Tuning a minibinder against a glucosidase 2 subunit beta-like protein

The target is a glucosidase 2 subunit beta-like protein from a bony vertebrate, possibly just one domain of it. The binding site is made mostly of loops, which present a mix of aromatic, greasy and charged side chains.

Target sequence: MLFCTLTVLAAEETRDDYRLTEKHLYQIKEDIRKLEEELSMDFGPHHEFVFMHRECYEITNEYVYKICPFHKVTQKSKQGGMETLLGVWGSWAGSEENKYSMMKFEDGAPCWQGPYRSVQVKLLCGEQTAVMSSAEPSHCEYLFELQTPAACNQPAPALKHEEL

The binder is a helical miniprotein of 86 residues, which starts as: NLKKANKKRAKELKKKIEEESKKSPDMADKRRKYANELFDIVRLVGELENSKELEKKGEEIVDKIGKGKGNKVKLAEELIKVLFGE

The two are predicted to dock like this:
Amino acid sequence: MLFCTLTVLAAEETRDDYRLTEKHLYQIKEDIRKLEEELSMDFGPHHEFVFMHRECYEITNEYVYKICPFHKVTQKSKQGGMETLLGVWGSWAGSEENKYSMMKFEDGAPCWQGPYRSVQVKLLCGEQTAVMSSAEPSHCEYLFELQTPAACNQPAPALKHEEL
Amino acid sequence: NLKKANKKRAKELKKKIEEESKKSPDMADKRRKYANELFDIVRLVGELENSKELEKKGEEIVDKIGKGKGNKVKLAEELIKVLFGE
């Protein structure tokens, strides 16, 4: 019986070593995926919006709304409960003159007799980053106004060739 | 205690529906708002209980409330009983 016990202990040690190696490989793969995701994100032509990455901004009126640029938008009852997903980061959706004037979040939670929830965030020039207003102009289609210094930039002039 | 918090919210919504029914006419916009809030609660409870049957039963009641088919206060009471056993 001693031989069987030693065989079981050796098998357990081998399994543990394999699991640690798999765990390290998984973590490396996740780190690579995260870096590739960050490299593909559009934070503006001069990276003006990178400071918003992994930040969230709140406004409270009928609900507590939480806007996390480049990630998601949620709402929560003021009395508590679970957050409802209003949308996941989609794209910049501004005008041809300034595509960075609007954020679009899509594929939110299902809505009673409505589209899946979605969000637009209008960016406005301001001295500090803050959510200024919230609205639901169409059923389960939400509109927020977010002021930020990052929105104060002008598009580059088309014909400037200067040394400056 | 997420389920207990949402039970309290469902009861508060029922009370709000009852009070507004006494004060103002039944308006489609108000029914839609209440239906959507109750819809969220139904989906949450269905997820917590891992029960598509519970979710479906709850959604059917929410549809009646949103479409104005029946007494919305009684339907809200029925919904609370279905979701929480009360």

Every structure and binding outcome here comes from computation rather than experiment.

In the starting model, the binder's R32, A35, N36 and F39 on helix 2 and V62, D63 and K67 on helix 3 gather around the target's W112. Binder D40 forms a salt bridge with target R117, while helix 1 lies beside the target's S77, Q79 and M82. Each variant makes one or more swaps in the best design so far and is compared with it.

With G66S, predicted affinity falls sharply from that of the starting design. The binder's G66, on helix 3, just grazes target W112, and with serine there the binder has no reliable placement. Glycine has no side chain, so even a small addition may crowd the tryptophan.

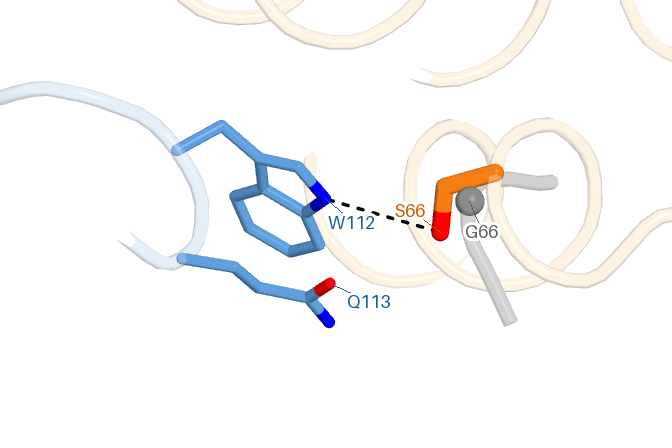
G66S beside target W112 and Q113, with the old side chain gray, the new one orange and target residues blue. In every panel, a dashed line is a polar contact in that particular model; the text counts only contacts that most of the models share.

If N36T+F39M+D63E is introduced, binding is expected to weaken greatly. The binder's N36 hydrogen bonds to the backbone of target W112, F39 lies against target P110, C111 and W112, and D63 also hydrogen bonds to W112. The replacements keep a similar chemical character, yet no convincing complex emerges. Shape and reach probably matter here, though no single swap can be blamed.

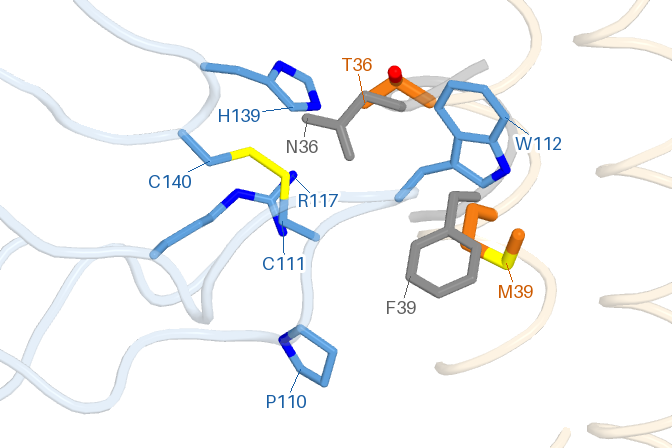
N36T and F39M, laid onto the earlier design's pose, near target P110, C111, W112 and H139.

The N36M+R43I+G66L variant's modelled binding falls far short of the starting design's. It removes the amide of N36, replaces an arginine resting on target P110, and puts bulk at position 66. The bound arrangement is uncertain, but a lost hydrogen bond and crowding near target W112 are both plausible costs.

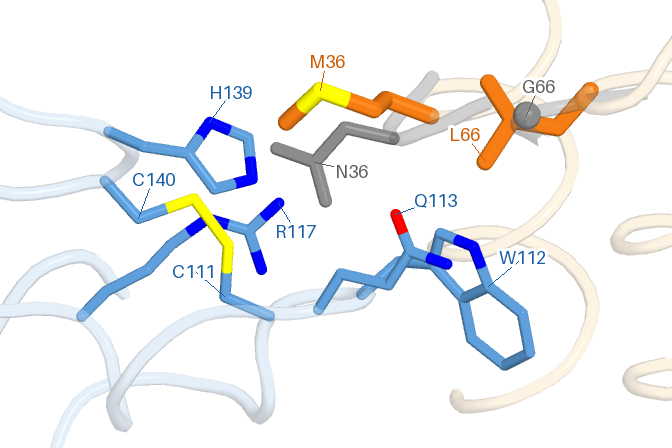
N36M and G66L with target C111, W112, Q113 and H139.

Computed against the starting design, N6Y comes out positive for binding. On helix 1, asparagine only brushes target M82, whereas tyrosine packs against it, and binder I41 now does too. Aromatic rings sit well against methionine's flexible, sulfur-bearing side chain, which may explain the gain. This variant becomes the best design so far.

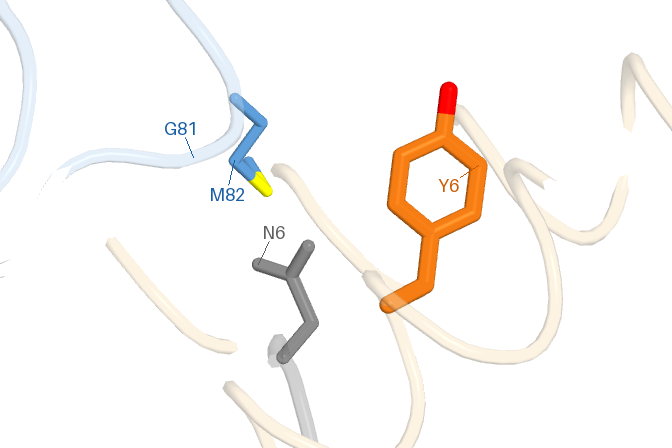
N6Y next to target G81 and M82.

Taken on its own, N36Q appears to strongly disfavor binding in the model. Asparagine nestles against target W112 and hydrogen bonds to its backbone and to target R117. Glutamine instead leans on target C111, while binder R32 loses its bond to target H139 and binder V62 its packing on W112. The amide is the same, so one extra carbon seems enough to misplace it and disturb the neighbors.

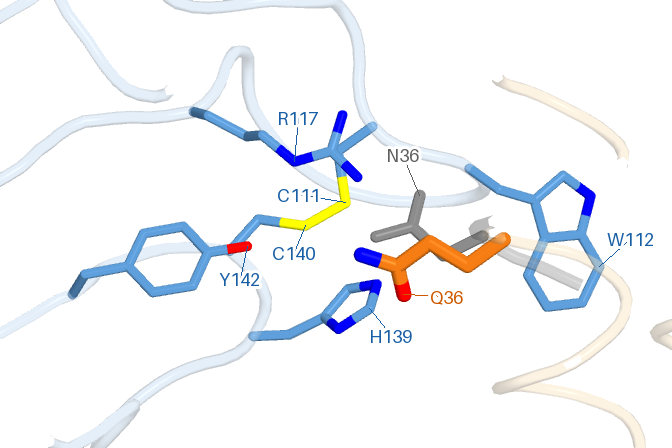
N36Q among target C111, W112, R117 and H139.

After K16R+R32Y+F39M, predicted affinity drops far below that of the best design so far. Binder K16 only skims target Q79, but R32 lies against target W112 and H139 and hydrogen bonds to the latter, and F39 covers the target's P110 to W112. The variant finds no dependable pose. The helix 2 swaps are the likelier culprits, since they have more contact to lose.

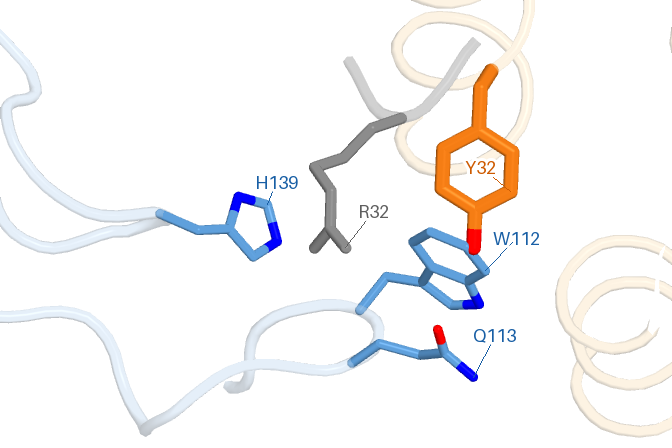
R32Y, laid onto the earlier design's pose, with target W112, Q113 and H139.

If F39R+R43E goes in, binding is predicted to become much weaker. Both original residues rest on target P110, and the altered binder cannot be placed with confidence. Proline and tryptophan offer broad nonpolar faces, which probably suit a phenyl ring better than a newly introduced pair of charges.

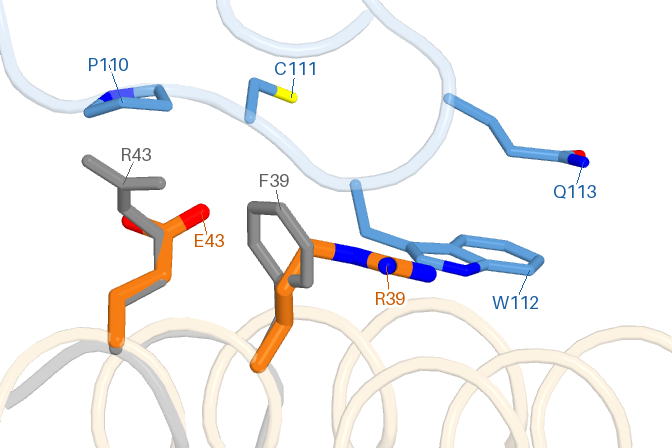
F39R and R43E, laid onto the earlier design's pose, by target P110, C111 and W112.

The S21A+F39Y+D63K variant's computed binding badly underperforms the best design so far. Binder S21 has no lasting target contact, but F39Y adds a hydroxyl to a packed ring, and D63K reverses the charge of a hydrogen-bond partner of target W112. Either could upset the fit, and there is no trustworthy pose to show which.

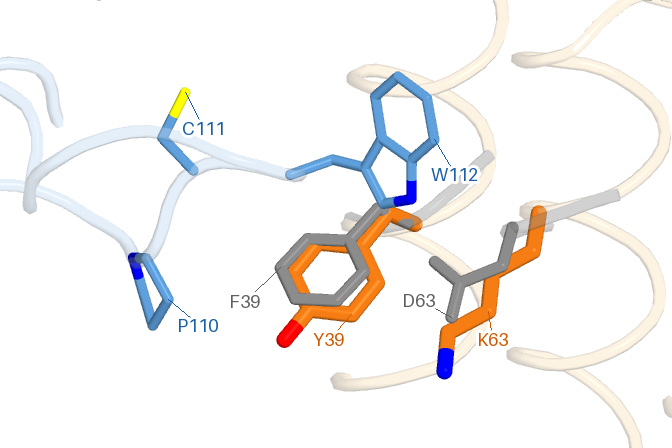
F39Y and D63K around target P110, C111 and W112.

Computed against the best design so far, N36W is strongly negative for binding. A small amide bonded to the target's W112 backbone and R117 gives way to the largest side chain of all, and no clear binding mode remains. Together with N36Q, this suggests a tight polar niche.

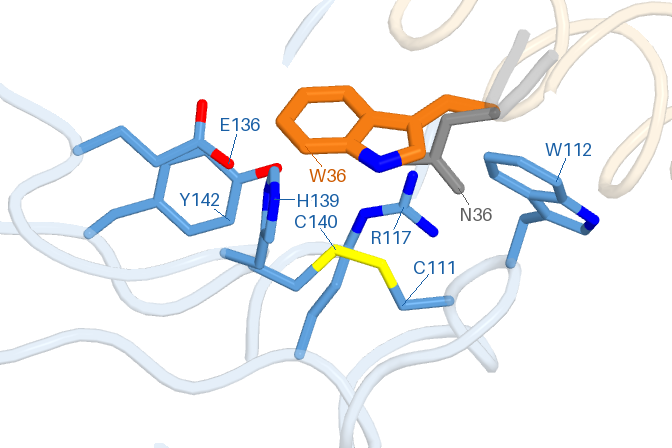
N36W with target W112, R117, H139 and Y142.

Taken as a pair, R9N+K72P appears to favor binding in the model. On helix 1, arginine barely reaches target S77 and Q79, while the shorter asparagine hydrogen bonds to S77. Position 72, on helix 4, makes no steady contact before or after. The new bond is an appealing explanation, although the proline could act through the binder's fold. Both swaps carry forward, even though binder N36 loses its bond to target R117.

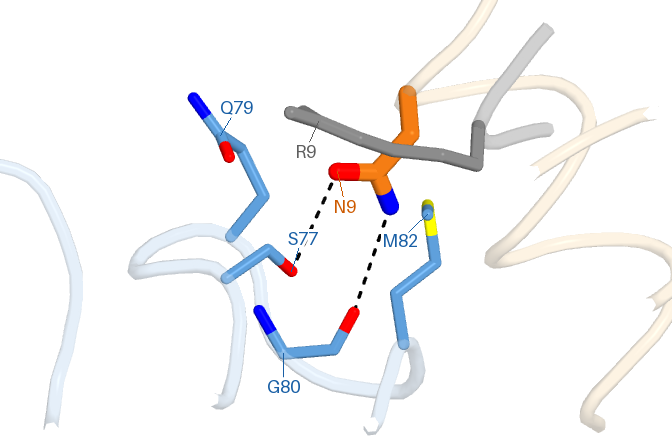
R9N beside target S77, Q79, G80 and M82.

Predicted affinity increases over the best design so far with Y6N+L44K+E47R. Going back to asparagine at position 6 gives up packing on target G81 and M82. On helix 2, however, K44 keeps leucine's contact with M82 and adds hydrogen bonds to the M82 backbone and target T84. R47 brushes M82, where glutamate had no steady contact.

Binder L2 and L48 also settle against M82 as I41 comes away, so the methionine stays covered without the tyrosine. The credit cannot be divided among the swaps, and all three are kept.

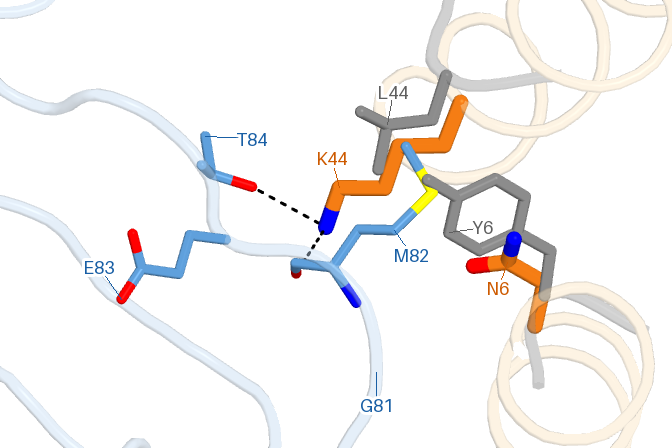
L44K and Y6N along target G81, M82, E83 and T84.

If N6S+N9R is introduced, binding is expected to weaken markedly. Binder N9 by now hydrogen bonds to target S77 and the backbone of G80, and arginine trades that for glancing contact with target Y63, S77 and Q79. Serine at position 6 loses only a faint touch on target M82, so position 9 is the more likely cause.

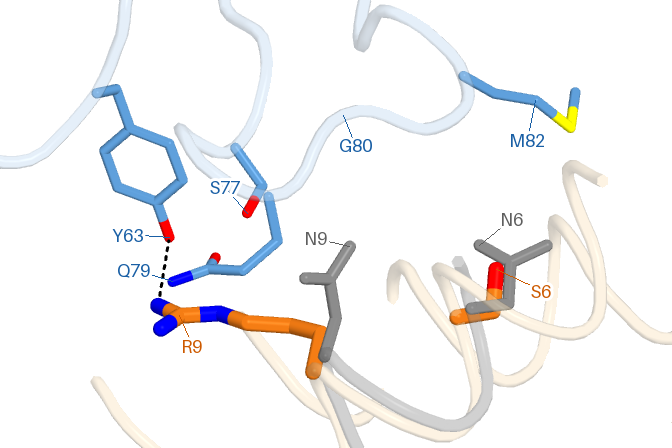
N9R and N6S near target S77, Q79, G80 and M82.

The E37L variant's predicted binding trails the best design so far by a wide margin. Binder E37, on helix 2, sits near the like charge of target E62, but it also packs against target Y63 and hydrogen bonds to it. Leucine hardly meets Y63, and the binder shifts. The hold on the tyrosine seems to be worth more than relief from the repulsion.

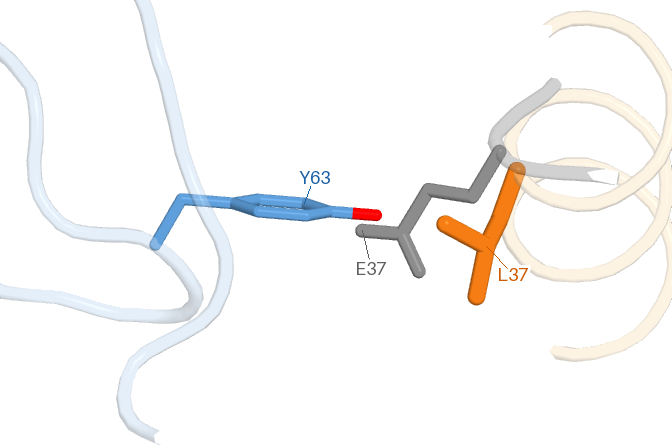
E37L and target Y63, with the old binder laid onto the new pose.

Computed against the best design so far, K33E+N36S is a large loss for binding. K33E turns a salt bridge from helix 2 to target E62 into a meeting of negative charges. Serine at position 36 loses the bond to the target's W112 backbone and touches its surroundings only lightly. Binder R32 also loses its bonds to target H139 and the Q113 backbone. Both swaps plausibly contribute.

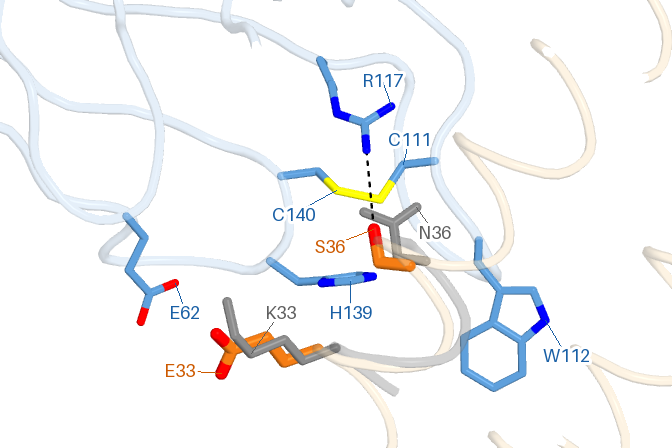
N36S and K33E with target E62, W112, R117 and H139.

Taken on its own, K44M appears neutral for predicted binding. Methionine still packs against target M82 but cannot keep lysine's hydrogen bonds to that residue's backbone and to T84, while binder L2 gains contact with target G81. Those bonds may add little, or the packing may make up for them. Lysine stays.

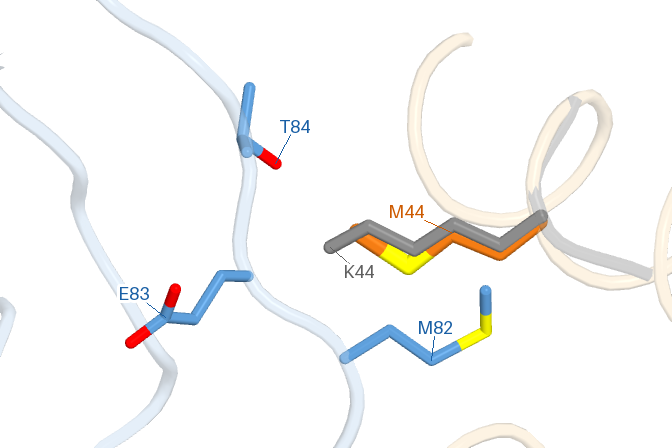
K44M beside target M82, E83 and T84.

Following D40N, modelled affinity decreases steeply relative to the best design so far. The salt bridge from helix 2 to target R117 becomes an ordinary hydrogen bond, and a new bond from binder N36 to R117 does not compensate. Aspartate and asparagine are nearly the same shape, so the negative charge is probably what counts.

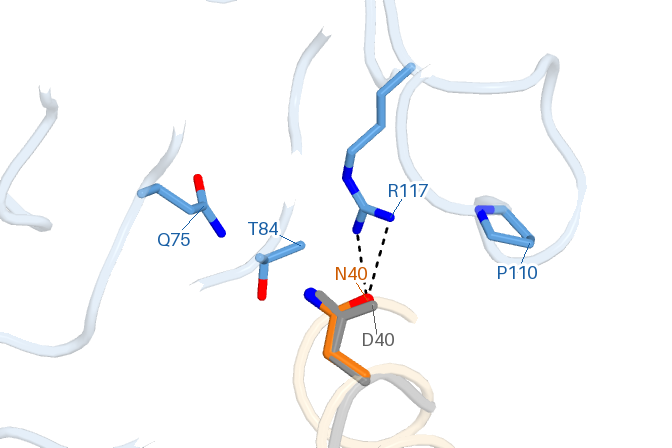
D40N with target Q75, T84, P110 and R117.

If N9R+A76I is introduced, binding is predicted to weaken severely. The asparagine bonded to target S77 and G80 is gone, and the binder's placement becomes unreliable. A76, on helix 4, has no steady target contact, though a bulkier residue could strain the fold. The result echoes N6S+N9R, again without isolating position 9.

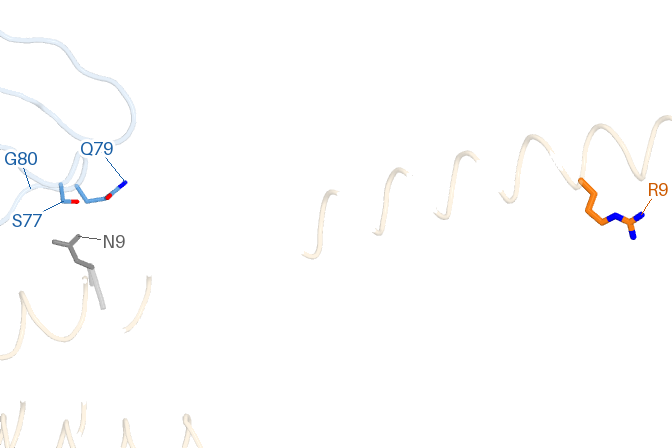
N9R, laid onto the earlier design's pose, near target S77, Q79 and G80.

The F39Y+V62F+G66I variant's computed binding is far poorer than that of the best design so far. Binder F39 and V62 press against target W112 and G66 lies at its edge, and every swap adds bulk. No credible pose results, perhaps because too little room is left for the tryptophan.

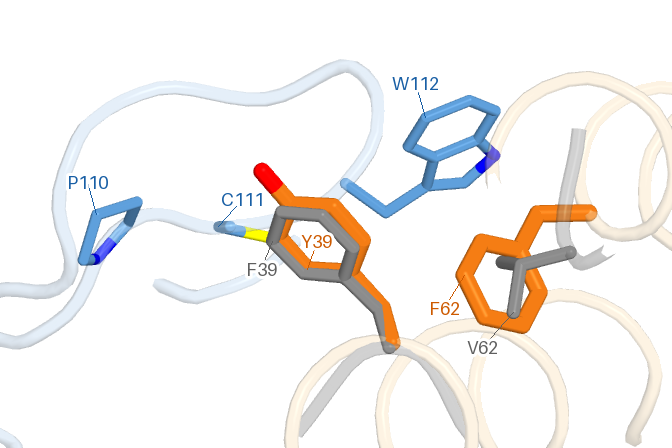
F39Y and V62F around target P110, C111 and W112.

The best design overall is the one produced by Y6N+L44K+E47R. With position 6 back to asparagine, it differs from the start by R9N+L44K+E47R+K72P. It is predicted to bind far better than the starting design, and its interface is modelled with confidence.

Final sequence: NLKKANKKNAKELKKKIEEESKKSPDMADKRRKYANELFDIVRKVGRLENSKELEKKGEEIVDKIGKGKGNPVKLAEELIKVLFGE

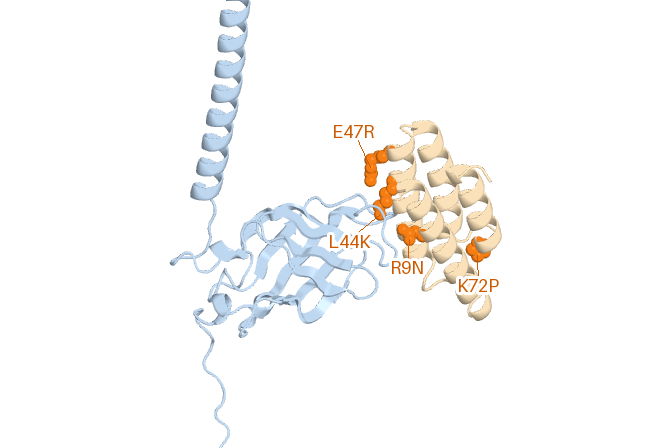
The whole final complex, with the target pale blue, the binder pale orange and side chains that differ from the start as orange spheres.

The predictions favor a binder that fits closely around the target's W112. That means asparagine at binder position 36 to bond with the tryptophan's backbone, and glycine at 66, apparently to leave it room. F39, R32, V62 and D63 supply an aromatic face, packing and hydrogen bonds, although they are only ever changed in combination. Nearby, the models prefer a negative charge at position 40 for target R117 and glutamate at 37 for target Y63, with K33 paired to target E62.

The predicted gains come with new contacts along the target's S77 to T84. There, the favored designs have a short hydrogen-bonding asparagine at binder position 9 and cover target M82 with L2, L48 and a long side chain at 44, where lysine and methionine do about equally well. The models argue against adding bulk around W112, resizing N36, neutralizing D40 or trading E37 for a greasy side chain, and probably against arginine at position 9.